Variants of a nanobody against an HNH endonuclease motif protein

The target was a protein containing an HNH endonuclease signature motif, possibly just one domain of it. The site was largely helical, with charged side chains around an exposed methionine and isoleucine, and loops at its edges.

Target sequence: MSKKEIRQQFRNSVFKRDNFTCQVCHTQQPEELLDAHHITDRNEMPNGGYVAENGITVCKGSCHMKVEKFHISEGKEWEPNLHPDDLYKRIGSNKELAIQKSEAL

Starting nanobody: ELQLVESGGGLVQAGGSLTVSCAASGFTDDDYIEHWSRQAPGKERELVASIDEDGNTDYADTVKGRFTISRDNAKNTLYLQMNSLKPEDTAMYYCARLDKEGGGRVYWGQGTQVTVSG

The predicted pose of the binder on its target:
Amino acid sequence: MSKKEIRQQFRNSVFKRDNFTCQVCHTQQPEELLDAHHITDRNEMPNGGYVAENGITVCKGSCHMKVEKFHISEGKEWEPNLHPDDLYKRIGSNKELAIQKSEAL
Amino acid sequence: ELQLVESGGGLVQAGGSLTVSCAASGFTDDDYIEHWSRQAPGKERELVASIDEDGNTDYADTVKGRFTISRDNAKNTLYLQMNSLKPEDTAMYYCARLDKEGGGRVYWGQGTQVTVSG
Repeated sequence: MSKKEIRQQFRNSVFKRDNFTCQVCHTQQPEELLDAHHITDRNEMPNGGYVAENGITVCKGSCHMKVEKFHISEGKEWEPNLHPDDLYKRIGSNKELAIQKSEAL
Repeated sequence: ELQLVESGGGLVQAGGSLTVSCAASGFTDDDYIEHWSRQAPGKERELVASIDEDGNTDYADTVKGRFTISRDNAKNTLYLQMNSLKPEDTAMYYCARLDKEGGGRVYWGQGTQVTVSG
């Protein structure tokens, strides 16, 4: 399976679980205005972490930039209530579960 | 082949203005966030401003209203316009790029020094 197909399956699973609704601003959007954000970076996950348990639906643009603050600061900064732990809790997951699911990829 | 090259740093008086630039080359990703971060001596690196591929921006509270991040897509160049500079803005300024699809890796430039004298 190509990387593009894996990415699309990941996006589809995340968006369907979240009912195409941004988990930051809570606005429902067409798929083309949404991103499936990796809560734990791909380089820290088995097989890249392309499992719904590691993904969260966000609007492209402002909302995605807010959740990416943790990653672009290398773990030093984040928006209130948008730490990876908060994001996992919001989707009913955690890092350990996401790792376990990613190992089965 | 991937390069981020900062330029435009220098010495400036408090209250002054300076623009730093970052030329990007070799990147082929369509979904990215570019940003400026800074590190003062003895301090942790801190995020200053970020911009995505669609032009959405975000700023640290400490620079809001004084700094403007922008991008020239034709030149593949990132800018930070810094106005009303303060001695506290003295730092090494780094540009960086996050490829949202490339494993979540952040690519960093070498930095350009900005020194604000009172």

No affinity was measured; all structures and outcomes here are computed predictions. Residues are numbered sequentially along each chain, not by an antibody scheme.

At the start, binder I33, H35, L47, D52 and L98 covered target M65, E68, K69 and I72, with salt bridges around them. Each candidate was made from the template, meaning the best design so far.

The first candidate carried K100V in CDR3, and its predicted affinity fell sharply. The lysine had paired with target D35 and rested against H64. A short, uncharged valine could plausibly do neither, though no reliable complex emerged to show it.

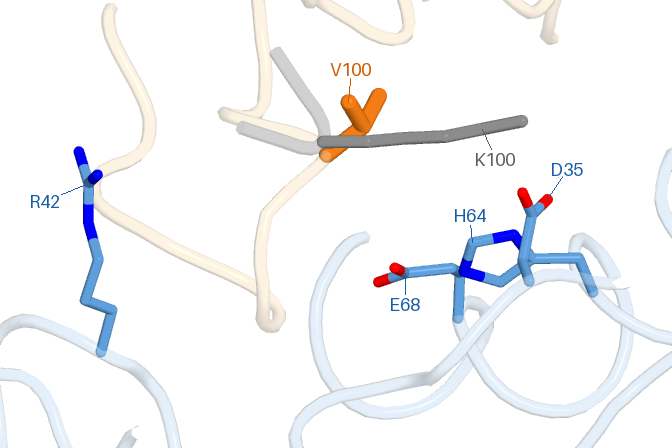
K100V near target D35, R42 and H64, with the old side chain gray, the new one orange and target residues blue. These views use one predicted model apiece and draw its polar contacts as dashes; the text counts only contacts that most of the models share.

D52E+V106A was predicted to fall far below the template. In CDR2, D52 had lain against target M65, while V106 in CDR3 grazed H71 and I72. The variant could not be placed with confidence, and neither edit could be blamed separately.

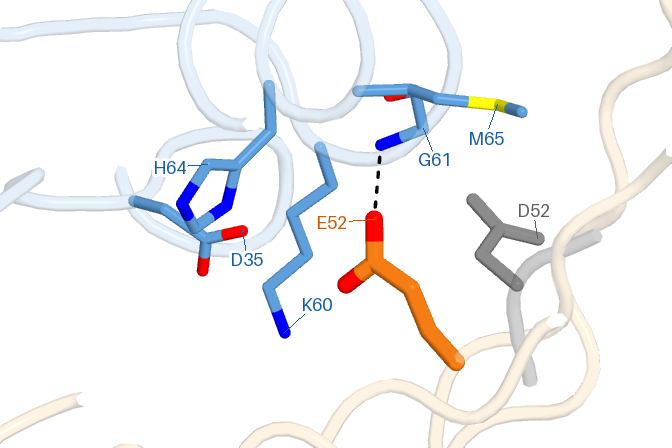
D52E beside target G61, H64 and M65.

For E101S in CDR3, the prediction was essentially no difference. Serine gave up the salt bridge to target R7 and only brushed R7 and Y50, while binder L47 and V106 gained packing. Either the bridge was worth little or those gains offset it. The template kept E101.

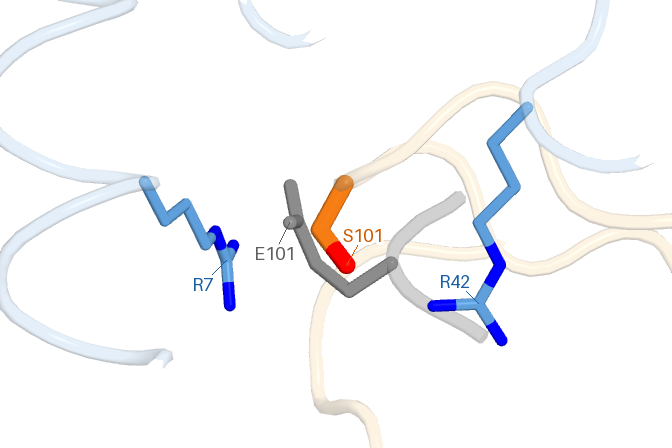
E101S with target R7 and R42.

Grafting G103T+V106I onto the template greatly loosened its modelled grip. G103 had skimmed target D41, R42 and N43, and V106 had skimmed H71 and I72. Both edits added bulk to CDR3, but without a trustworthy pose the cause stayed open.

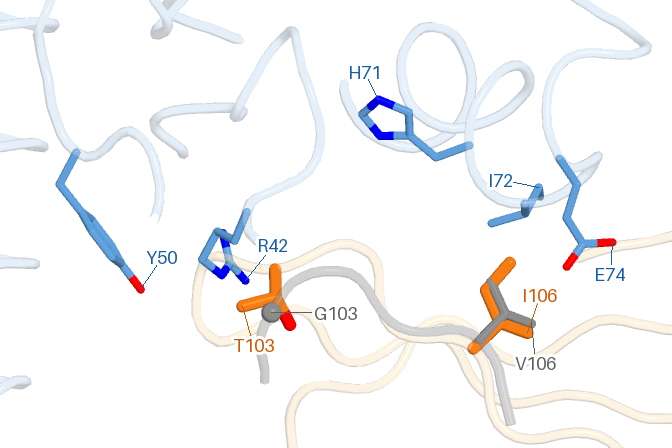
G103T+V106I laid onto the earlier pose, near target R42, H71, I72 and E74.

Once D58L+G103T was introduced, the nanobody became a tighter predicted binder, and this became the template. In CDR2, D58 had paired with target K69 but sat near the like-charged E79; leucine instead lay against M65 and K66. T103 made only glancing contact, and binder V106 settled onto I72. Trading mixed electrostatics for nonpolar packing may have helped, though neither edit was isolated. Since T103 was tolerated here, V106I looked the likelier cause of the preceding loss.

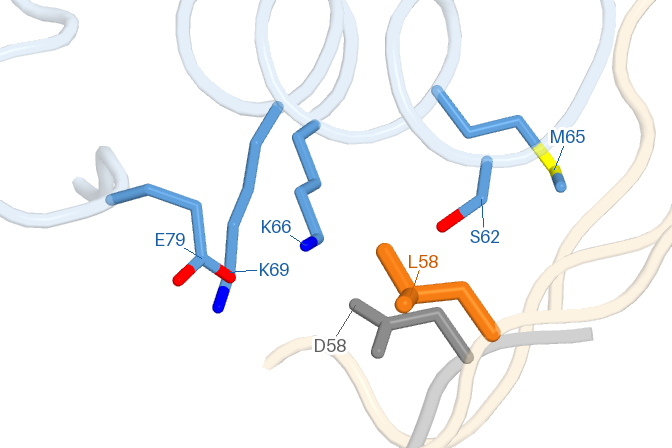
D58L among target M65, K66, K69 and E79.

With G104D in CDR3, predicted affinity dropped. Glycine had lightly touched target D41, R42 and N43, and aspartate made a backbone hydrogen bond to N43. Placing an acid near D41, or losing glycine's flexibility, may have outweighed that bond.

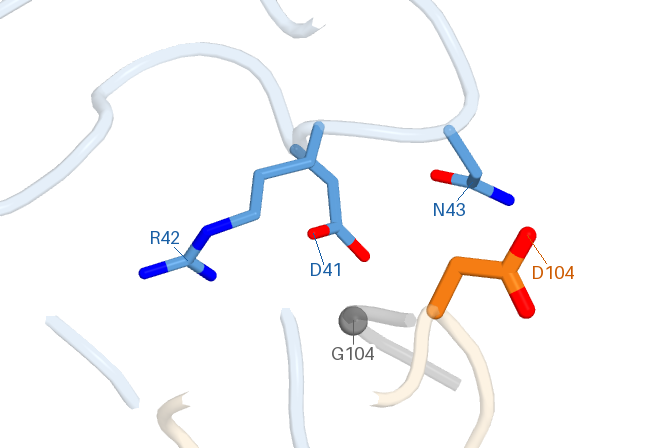
G104D beside target D41, R42 and N43.

K100Y was computed to rank above the template and was carried forward. Tyrosine stayed against target H64 but gave up the D35 salt bridge and a backbone hydrogen bond to R42, while binder E44 lost its pairing with K76. Those losses do not explain a gain; perhaps an aromatic ring simply suited the histidine better.

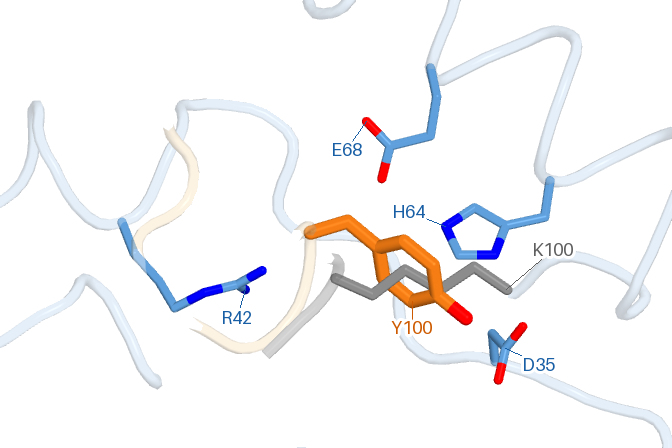
K100Y with target D35, R42, H64 and E68.

For S50T+Y100L, the call was weaker predicted binding. In CDR2, S50 had grazed target M65, and threonine reached I72. Leucine exchanged the tyrosine's H64 contact for E68 and a backbone bond to R42. Binder H35 and L47 gained contacts while L98 left E68, so this pair alone did not locate the cost.

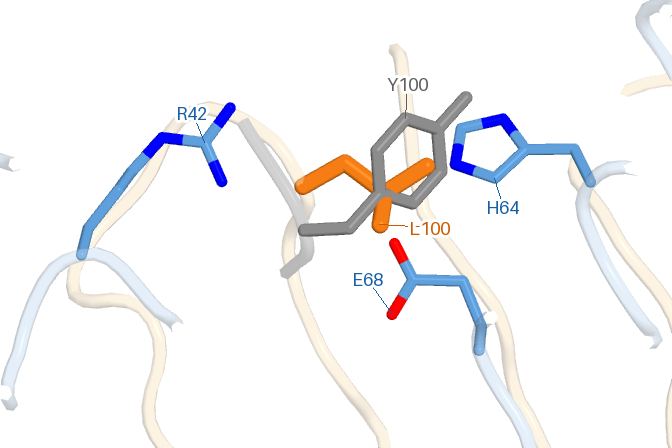
Y100L near target R42, H64 and E68.

Putting L58E into the template left its expected grip about the same, and leucine stayed. Glutamate kept the packing on target M65 and K66 and added a hydrogen bond to S62. Reach probably mattered more here than charge, since glutamate lay along a surface that the shorter aspartate had not packed against.

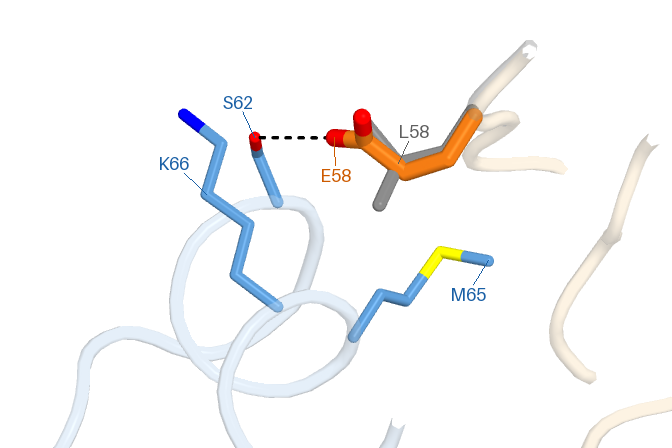
L58E with target S62, M65 and K66.

With L58I+Y100L in place, the nanobody became a weaker predicted binder. Isoleucine preserved the contacts with target M65 and K66. L100 kept H64 and added E68 and the backbone bond to R42. Two losing candidates now shared Y100L, which suggested that the ring mattered.

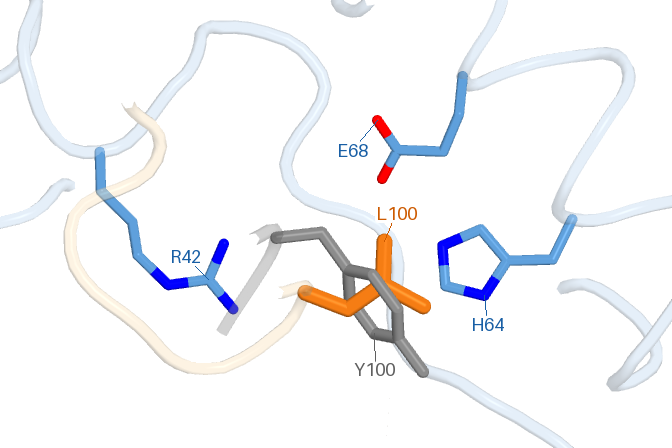
Y100L beside target R42, H64 and E68.

S50T alone neither raised nor lowered predicted affinity appreciably, and was not kept. Threonine brushed target M65, as serine had, and also I72, while binder L98 lost contact with E68. This pointed further to Y100L as the liability in their earlier pairing.

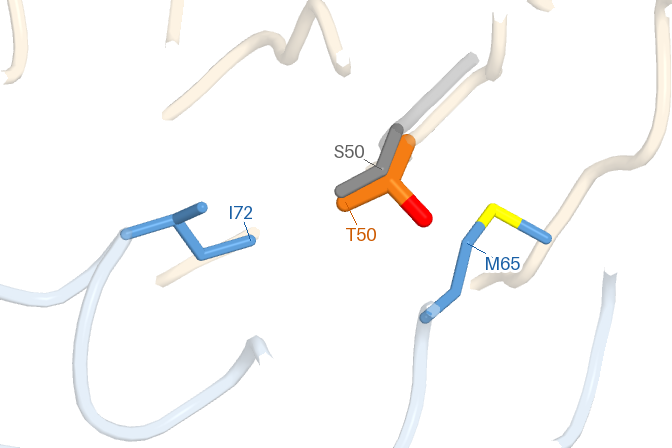
S50T near target M65 and I72.

The prediction placed Y100R below the template. Arginine retained target H64 and added E68 packing and the R42 backbone bond, as binder L98 came off E68. Lysine, leucine and arginine had now all appeared in designs trailing tyrosine, consistent with a preference for an aromatic face.

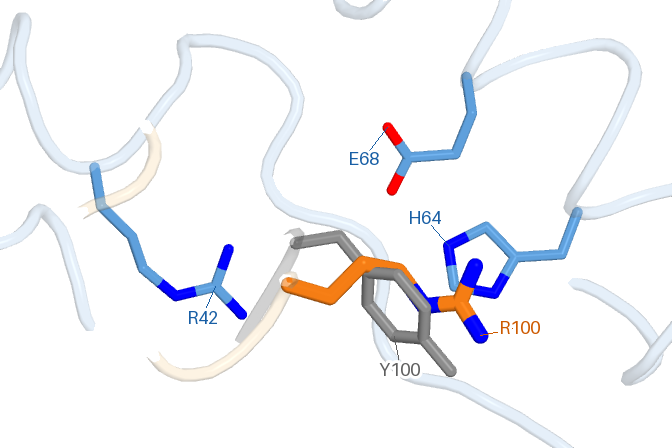
Y100R with target R42, H64 and E68.

For L98Y in CDR3, the predicted result was far better binding, and it became the template. Leucine had rested on target E68 and I72. Tyrosine kept I72 and extended to D41 and H71, packing against and hydrogen bonding to both. Binder H35 also gained a bond to the I72 backbone, and L47 reached S73. A ring tipped with a hydroxyl apparently suited this partly nonpolar, partly polar patch.

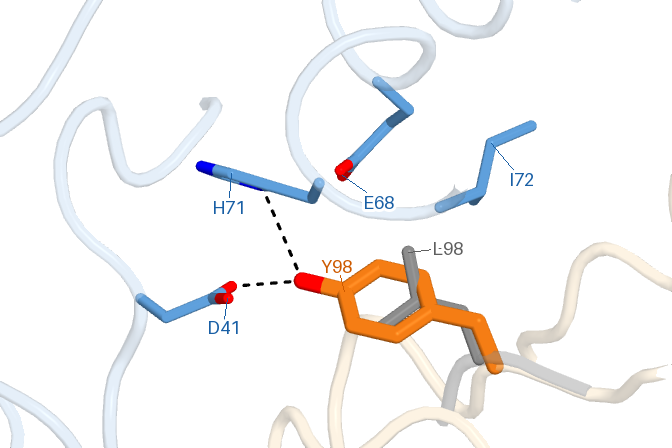
L98Y among target D41, E68, H71 and I72.

Adding N56R+Y98R severely loosened the modelled grip. N56 in CDR2 had sat against target G61, and Y98 had engaged D41, H71 and I72. The double arginine variant yielded no dependable complex, so the two effects could not be separated.

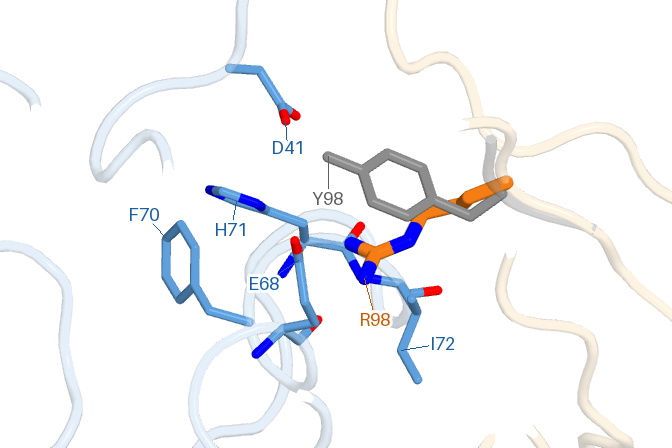
Y98R laid onto the earlier pose, near target D41, E68, H71 and I72.

Once G104Y was introduced, predicted binding weakened. Tyrosine kept the glycine's backbone bond to target N43, lay against R42 and N43, and hydrogen bonded to K3, so its contacts did not explain the loss. As aspartate had also lost here, the loop may have needed glycine's small size or backbone freedom.

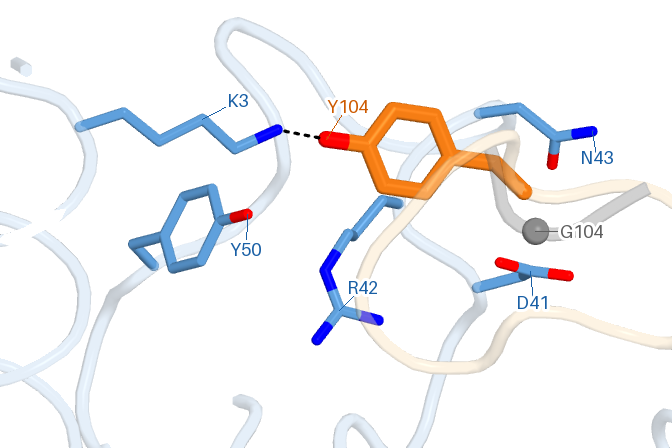
G104Y with target K3, R42 and N43.

V106Y lowered predicted affinity steeply. Valine had sat on target I72 and E74, whereas tyrosine lay against H64, M65 and E68 and bonded to the G61 backbone, with the nanobody in a different pose. The ring probably did not fit the original arrangement.

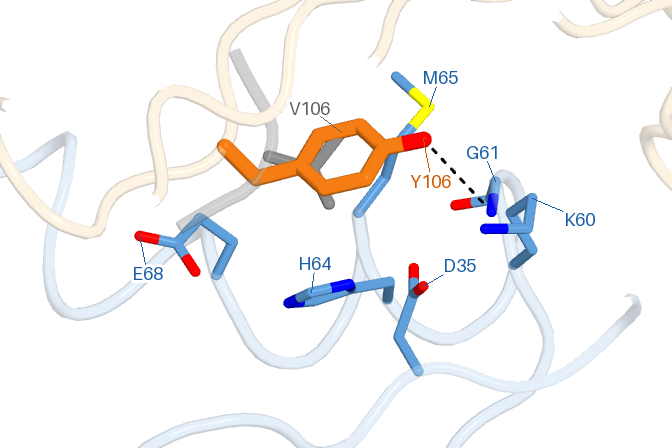
V106Y near target G61, H64, M65 and E68, with the old binder laid onto the new pose.

Y98R alone was computed to fall far below the template. Arginine formed salt bridges with target D41 and E68 and still touched H71 and I72, but the H71 hydrogen bond disappeared. Binder I33, L47 and W108 also lost interactions with E68, S73 and E74, respectively. Complementary charge seemed a poor substitute for the tyrosine's fit.

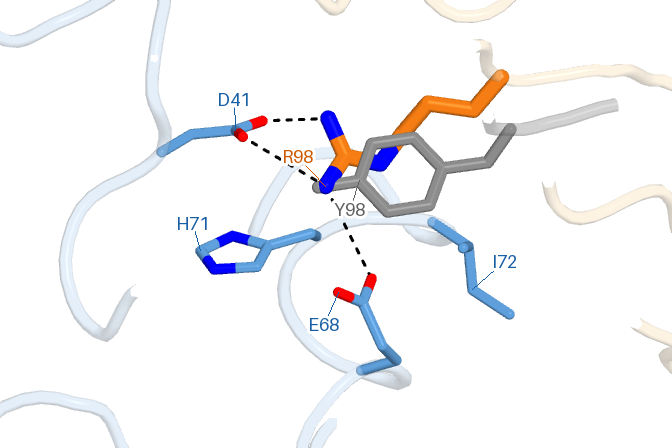
Y98R among target D41, E68, H71 and I72.

The best design carried D58L+L98Y+K100Y+G103T. It had a confidently modelled interface and was predicted to bind far better than the start.

Final sequence: ELQLVESGGGLVQAGGSLTVSCAASGFTDDDYIEHWSRQAPGKERELVASIDEDGNTLYADTVKGRFTISRDNAKNTLYLQMNSLKPEDTAMYYCARYDYEGTGRVYWGQGTQVTVSG

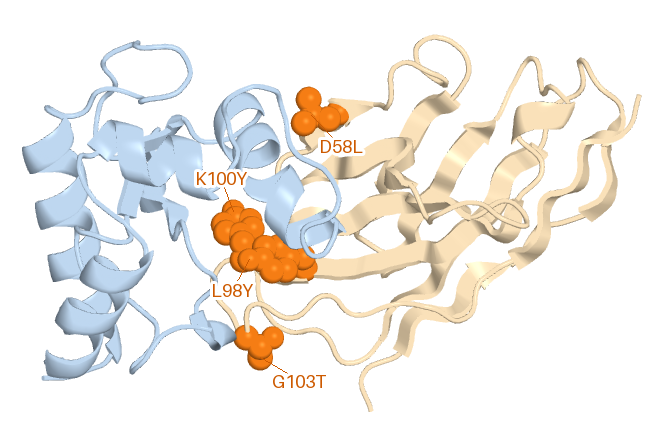
The final complex, with the target pale blue, the binder pale orange and side chains that differ from the start as orange spheres.

For this target, the predictions favored two CDR3 tyrosines on the binder: above all Y98, spanning target D41, H71 and I72, and then Y100 against H64. At binder position 58 they favored a side chain able to reach M65 and K66, with leucine and glutamate about equal. Binder I33, H35 and L47 covered the helical surface, and framework R45 and W108 held target E74, though none of these was varied. Binder positions 50 and 101 tolerated the small polar replacements tried.

The predictions also favored keeping the binder's G104 and V106, although only tyrosine was tested alone at 106. They argued against arginine at 98 or 100, against valine and probably leucine at 100, and against a bulky ring at 104 or 106, even where the replacement made new contacts.